The binder covers a patch of β-strands and their flanking loops on the cyclin-dependent kinases regulatory subunit from Paramecium. The strands present mostly hydrophobic side chains and an arginine, while the loops mix aromatic residues with polar and charged ones.

Target sequence: MEQNLDEKMYAIDQKQKDKFPLTNQISQDFEDDTHIYRIIRLGRESVRLMQEFKWEKKLLKEEEWRRLRVYQRRGWLHYAIFEKEPYVLLFKRKITKNKRS

The binder is a 121-residue nanobody, which starts as: QVQLVESGGGVVQPGRSLRLSCAASGFSIFLYEMGWYRQAPGKQRELVARIQPVTGRTNYADSVKGRFTISRDNSKNTMYLQMNSLKPEDTAVYYCAAKDYLDIPDQSDHWGQGTQVTVSS

The two are predicted to dock like this:
Amino acid sequence: MEQNLDEKMYAIDQKQKDKFPLTNQISQDFEDDTHIYRIIRLGRESVRLMQEFKWEKKLLKEEEWRRLRVYQRRGWLHYAIFEKEPYVLLFKRKITKNKRS
Amino acid sequence: QVQLVESGGGVVQPGRSLRLSCAASGFSIFLYEMGWYRQAPGKQRELVARIQPVTGRTNYADSVKGRFTISRDNSKNTMYLQMNSLKPEDTAVYYCAAKDYLDIPDQSDHWGQGTQVTVSS
């Protein structure tokens, strides 16, 4: 049982090499007037973890995306999912500096 | 399978308008830097307009500012270029492109086949 599961995970990992980057890839930050945004494309290990946890259709809390080995400062919100690209995570955070008018 | 398909090119007189469309499949245009590029005979391909991923902020080549408008409809996964006040110097093959905001070899850029725009008297 345990060996068969490990073999299945290895086979899935080998077939995913051509689809996913080796490591998590973080975009530059993009801003509008109210938020800063970034895009994180999950690498092969994080994809494997997301598949193991079955989180492809779930908005993740901070502790959850950290379990996917996404390493970034506190305050980022996972705010959207694209069903055709579930392994691309969309993050935003509010611009905290006060600006009058 | 990633695909970009341009349409809307043609032959028009100076001062007229055209609207180009770029239908995308296999990825979400919201996540990519989408852009229009053009190449006239004997010239290098040049940027015309682009839309920043996520935010939708736009940039234009100086030669088209005030005349061309890039836009996208994320629900239709389609990008547009509205070209007003066309001039003979706008004659070129126009390409849509999706450029990866990340440095990933062999998966960073996707290009359409091109659509001809000819502006002549």
């Amino acid at each position: 049982m345990e060996q068969n599961l490990d073999e299945k995970m290895y086979a899935i990992d080998q077939k995913q090499k051509d689809k996913f980057p080796l490591t998590n890839q973080i975009s530059q930050d993009f801003e509008d007037d109210t938020h800063i945004y970034r895009i994180i494309r999950l690498g092969r290990e994080s994809v494997r973890l997301m598949q193991e946890f079955k989180w492809e259709k779930k908005l993740l809390k901070e502790e959850e995306w950290r379990r996917l080995r996404v390493y970034q400062r506190r305050g980022w919100l996972h705010y959207a999912i694209f069903e055709k690209e579930p392994y691309v995570l969309l993050f935003k955070r509010k611009i905290t500096k006060n600006k009058r008018s | 399978q990633v695909q970009l398909v341009e349409s809307g090119g043609g032959v028009v007189q100076p001062g007229r308008s055209l609207r180009l469309s770029c239908a995308a499949s296999g990825f979400s245009i919201f996540l990519y830097e989408m852009g229009w590029y053009r190449q006239a005979p004997g010239k290098q391909r040049e940027l015309v307009a682009r839309i920043q991923p996520v935010t939708g902020r736009t940039n234009y080549a100086d030669s088209v500012k005030g005349r061309f408008t890039i836009s996208r409809d994320n629900s239709k996964n389609t990008m547009y270029l509205q070209m007003n006040s066309l001039k003979p110097e706008d004659t070129a093959v126009y390409y849509c492109a999706a450029k990866d905001y990340l440095d990933i070899p062999d998966q960073s850029d996707h290009w359409g086949q091109g659509t001809q725009v000819t502006v002549s008297s």

All structures and binding outcomes here are computed predictions, with no measurement behind them. Numbering runs sequentially along each chain and follows no antibody scheme.

In the starting model, CDR1 lies against target Phe82, Glu85, Val88 and Leu90. CDR2 covers target Phe30, Tyr37 and Ile39, and CDR3 reaches target Gln25, Ser27 and Arg41. This design is the running best until a variant outdoes it.

Trial 1 makes L31D, and the binder shows a large loss of predicted affinity compared with the running best. Leu31 in CDR1 sits among target Phe82, Glu85, Val88 and Leu90, whereas the aspartate variant cannot be placed reliably. Burying a carboxylate among hydrophobic groups, next to a glutamate, is probably costly.

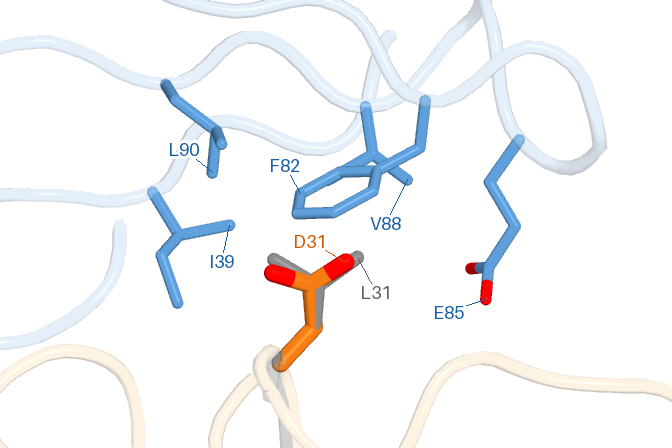
L31D laid onto the earlier pose, with the old side chain gray, the new one orange, and target residues including Phe82, Glu85 and Val88 blue. Throughout, dashed lines are the polar contacts of just the one model drawn; the description keeps to bonds found in a majority of the models.

With Y101V in trial 2, the modelled association seems to hold. Tyr101 in CDR3 rests on target Ile39, and valine meets target Phe30 instead. One hydrophobic contact apparently pays for the other, and the running best is unchanged.

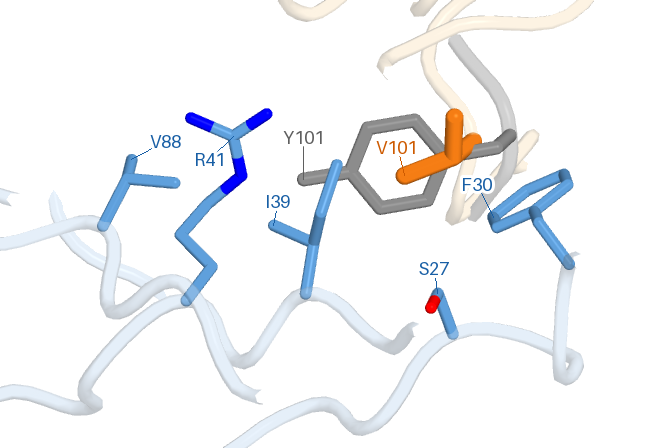
Y101V, with target Ser27, Phe30, Ile39 and Arg41.

Trial 3, L31Y, is likely a major setback for predicted binding. The leucine's fit against target Phe82, Val88 and Leu90 gives way to an uncertain binding mode. Tyrosine has ample nonpolar surface, so its bulk or its hydroxyl may be the trouble.

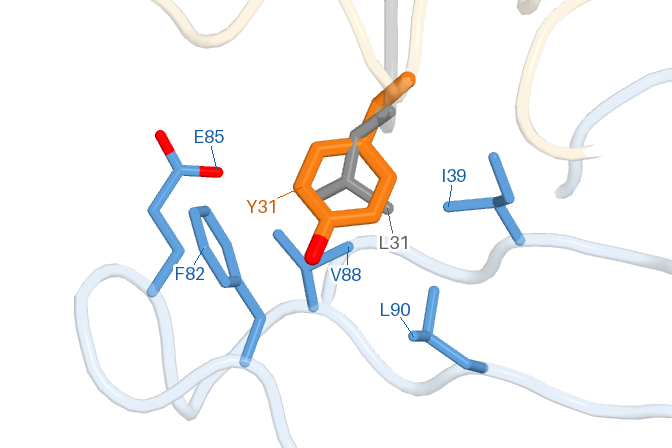
L31Y, with target Ile39, Phe82, Val88 and Leu90.

With S28Y in trial 4, the binder is predicted to hold the target more firmly. Ser28 in CDR1 touches target Phe82 and makes a backbone hydrogen bond to Glu85. Tyrosine lies along target Phe82, Lys84 and Glu85, and covering more of that loop plausibly outweighs the lost bond. S28Y is carried forward.

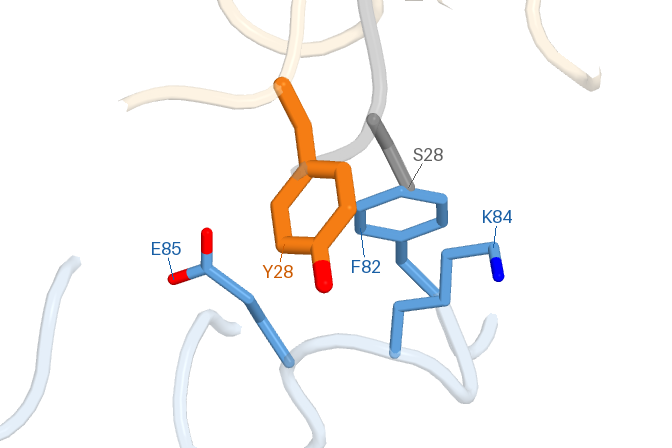
S28Y, with target Phe82, Lys84 and Glu85.

In trial 5, the binder carrying T55S shows lower computed affinity than the running best. Thr55 in CDR2 contacts target Phe30 and Tyr37, but serine keeps only Tyr37. In this setting the threonine's methyl group seems useful, and it stays.

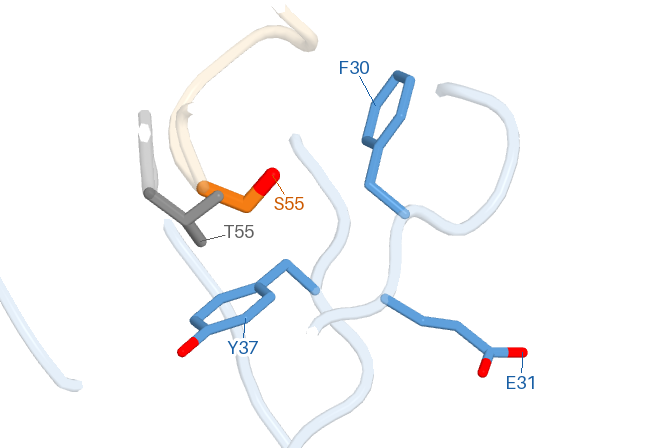
T55S, with target Phe30, Glu31 and Tyr37.

Trial 6 repeats L31Y, now alongside binder Tyr28, and the modelled association seems to deteriorate sharply. Leucine here contacts target Phe82, Glu85 and Val88, while tyrosine again yields no dependable complex. The added packing nearby apparently cannot compensate.

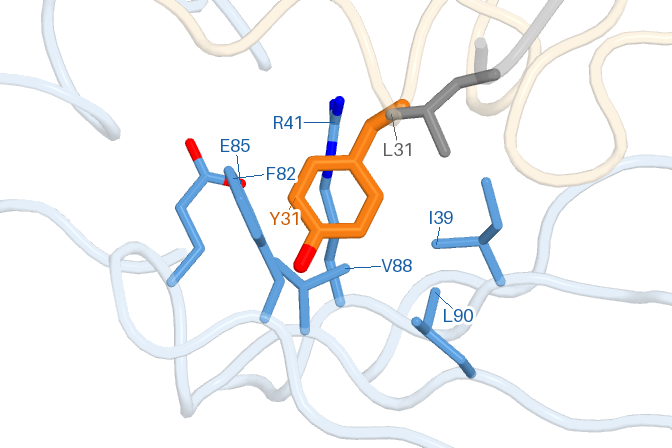
L31Y, with target Ile39, Arg41, Phe82, Glu85 and Val88.

Y28Q, in trial 7, is a predicted setback. Glutamine returns to the serine's pattern, touching target Phe82 and making a backbone hydrogen bond to Glu85, but gives up the ring's packing on Lys84 and Glu85. Binder Val54 picks up target Tyr37 without making good the loss. This supports the idea that broad aromatic contact matters at position 28.

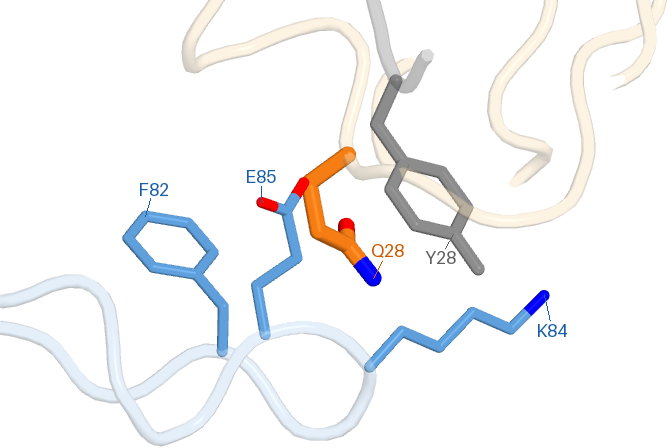
Y28Q, with target Phe82, Lys84 and Glu85.

With V54M in trial 8, the binder is expected to grip less firmly. Val54 in CDR2 sits on target Ile39 and Leu90, and methionine keeps both while adding Tyr37. The contacts do not explain the loss, though ordering a long, flexible side chain may carry a cost.

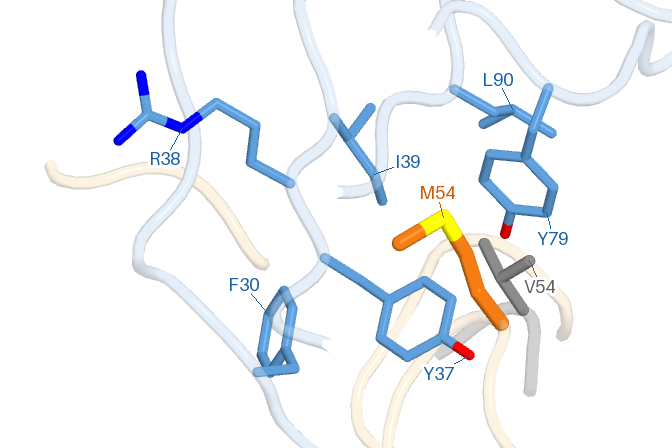
V54M, with target Tyr37, Ile39, Tyr79 and Leu90.

Trial 9 makes V54I, with essentially no change in predicted affinity from the running best. Isoleucine touches the same target residues, Ile39 and Leu90. It shares valine's β-branching, which may be why it is tolerated better than methionine. Valine stays.

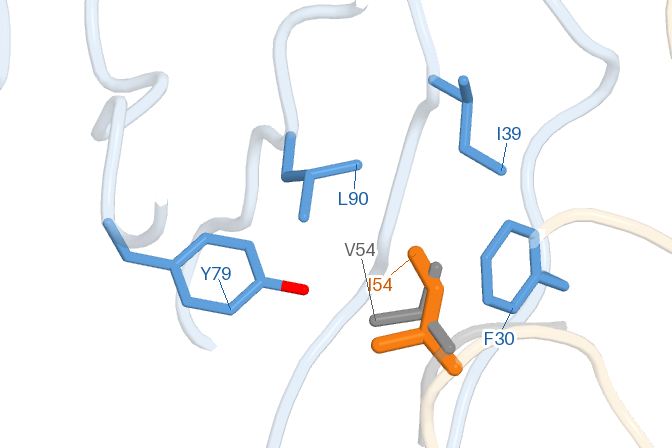
V54I, with target Phe30, Ile39, Tyr79 and Leu90.

With T55S/Y101P in trial 10, the modelled association seems to improve. Position 55 gives up its packing on target Phe30 and Tyr37, the serine only grazing Phe30, Glu31 and Asp32. Position 101 moves from target Ser27, where the tyrosine has been resting, onto target Phe30. Elsewhere, binder Tyr28 gains a hydrogen bond to the backbone of target Lys84, and binder Leu31 and Val54 reach target Ile39 and Tyr37, respectively.

Proline may stiffen CDR3 while covering the ring that serine leaves. However, T55S alone was unfavorable and Y101P is not tested alone, so the gain belongs to the pair. Both mutations are carried forward.

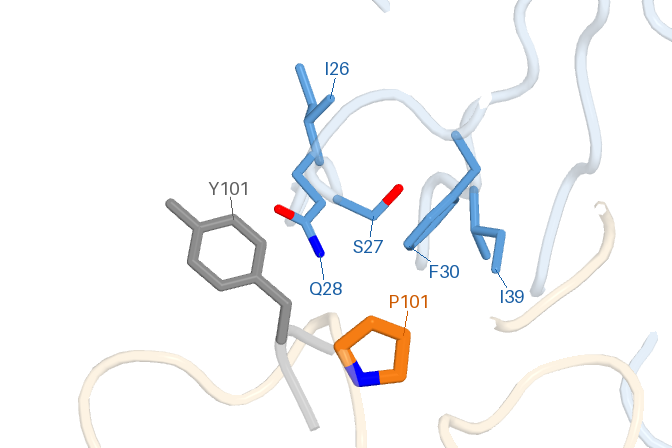
Y101P, with target Ile26, Ser27, Phe30 and Ile39.

Trial 11, L31Q, is likely a severe setback for computed binding. Leucine now lies against target Ile39, Phe82 and Val88, and glutamine leaves the binder without a trustworthy placement. Even a neutral polar group of similar size seems unwelcome on this greasy patch.

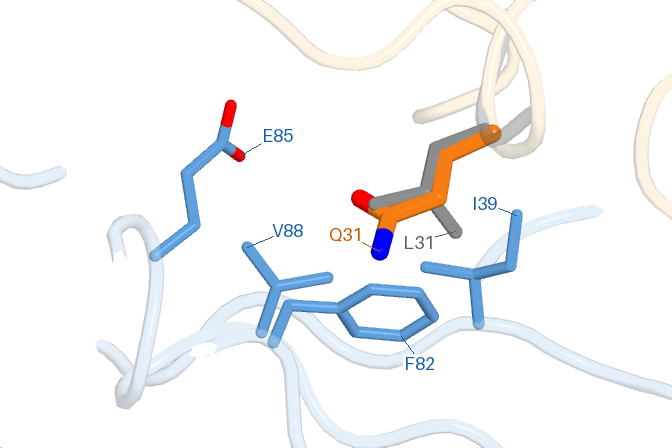
L31Q laid onto the earlier pose, with target Ile39, Phe82, Glu85 and Val88.

With Q52M in trial 12, the binder is predicted to hold on about as firmly. Either side chain at this CDR2 position leans on target Phe30, suggesting that the amide is dispensable. Binder Ser55 gains contact with target Phe30 and Glu31 to no clear benefit, and Gln52 is retained.

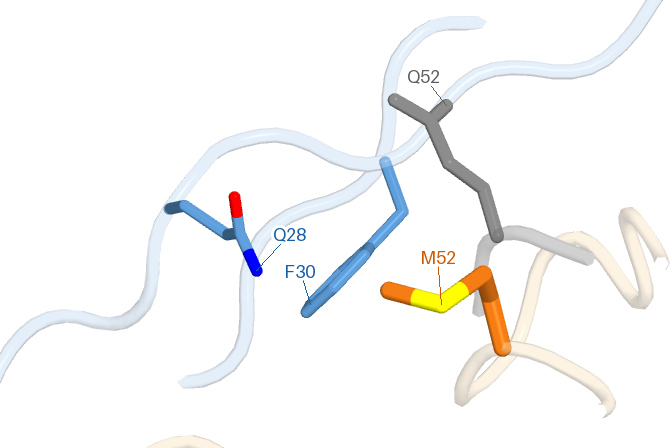
Q52M, with target Gln28 and Phe30.

In trial 13, the binder carrying F27H/L102R falls far below the running best in predicted affinity. Phe27 in CDR1 only brushes target Glu85, whereas Leu102 in CDR3 nestles against target Gln25, Ile26, Ser27 and Arg41. The double mutant has no convincing bound arrangement. Repulsion between the new arginine and target Arg41 is plausible, but so is a disturbance of CDR1 by histidine, and the two cannot be separated.

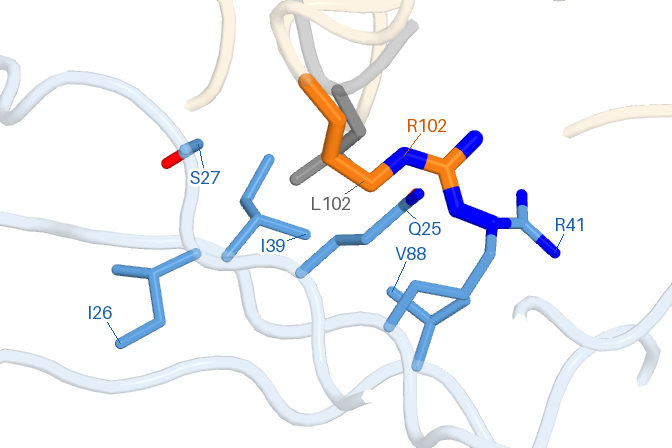
L102R, with target Gln25, Ile26, Ser27 and Arg41.

With V54Y/D100Y in trial 14, the modelled association seems to deteriorate greatly. Beforehand, binder Val54 contacts target Tyr37, Ile39 and Leu90, and Asp100 in CDR3 forms a salt bridge with target Arg41. Afterwards the binder's position is unresolved. Crowding at 54, loss of the charge at 100, or both could be responsible.

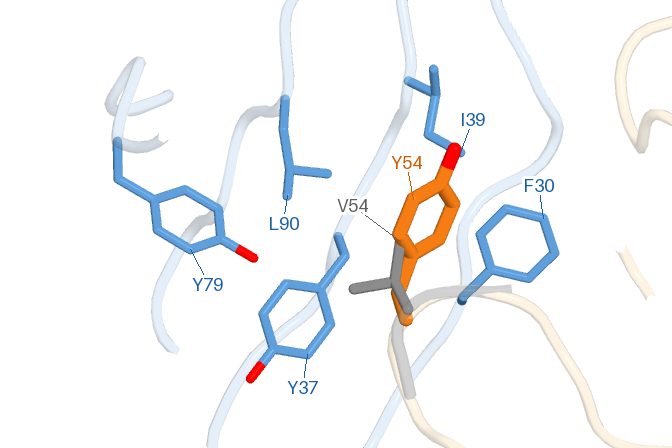
V54Y laid onto the earlier pose, with target Tyr37, Ile39, Tyr79 and Leu90.

I29V, in trial 15, is a predicted improvement. Neither side chain at this CDR1 position makes lasting contact with the target, and the only new contact is between binder Ser55 and target Glu31. That hardly explains the gain, although a smaller residue might let CDR1 settle differently. I29V joins the running best.

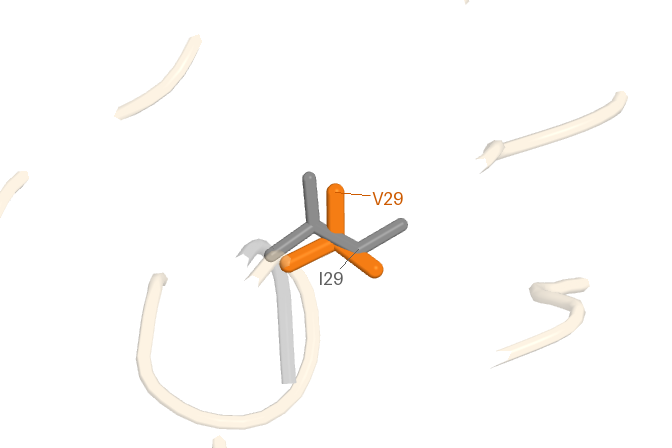
I29V, with no target residue near enough to be drawn.

With S55I in trial 16, the binder is expected to hold the target about as firmly. Serine touches target Glu31, and isoleucine adds target Phe30 and Tyr37, but binder Pro101 loses its contact with that phenylalanine. The two positions may be competing for one ring. Serine stays.

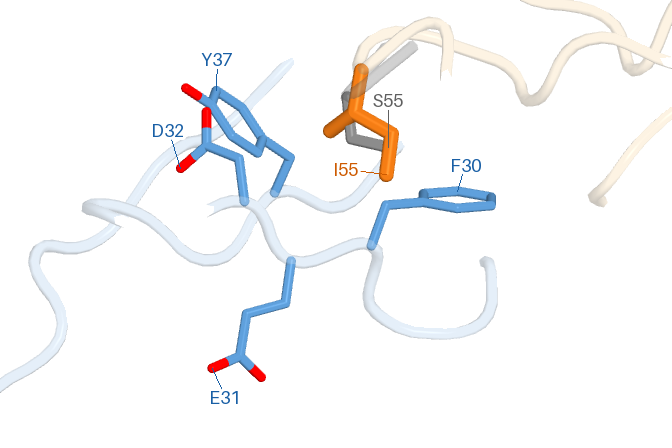
S55I, with target Phe30, Glu31, Asp32 and Tyr37.

The best design overall carries S28Y/I29V/T55S/Y101P. It is predicted to bind far better than the start, and its interface is modelled with confidence.

Final sequence: QVQLVESGGGVVQPGRSLRLSCAASGFYVFLYEMGWYRQAPGKQRELVARIQPVSGRTNYADSVKGRFTISRDNSKNTMYLQMNSLKPEDTAVYYCAAKDPLDIPDQSDHWGQGTQVTVSS

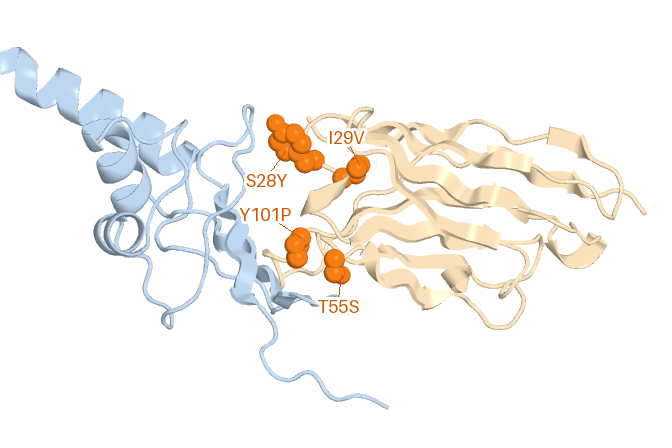
The final complex, with the target pale blue, the binder pale orange, and the side chains that differ from the start as orange spheres.

Against this target, the predictions most clearly favor leucine at binder position 31, facing target Ile39 and Phe82. Aspartate, glutamine and tyrosine are all to be avoided there. They favor tyrosine at 28, lying along the target loop from Phe82 to Glu85 and hydrogen-bonding to its backbone, and valine at 29, which probably acts indirectly. At 54 they prefer a compact, β-branched hydrophobe to methionine.

Around target Phe30 there is more latitude. Binder position 52 accepts glutamine or methionine, while 55 and 101 are best considered together, with serine favored at 55 alongside Pro101 but not alongside Tyr101.

The favored design also keeps binder Leu102 beside target Arg41, and salt bridges from binder Asp100 to target Arg41 and from binder Arg57 to target Asp33. None of these is tested in isolation, but the predictions argue strongly against the pairs F27H/L102R and V54Y/D100Y.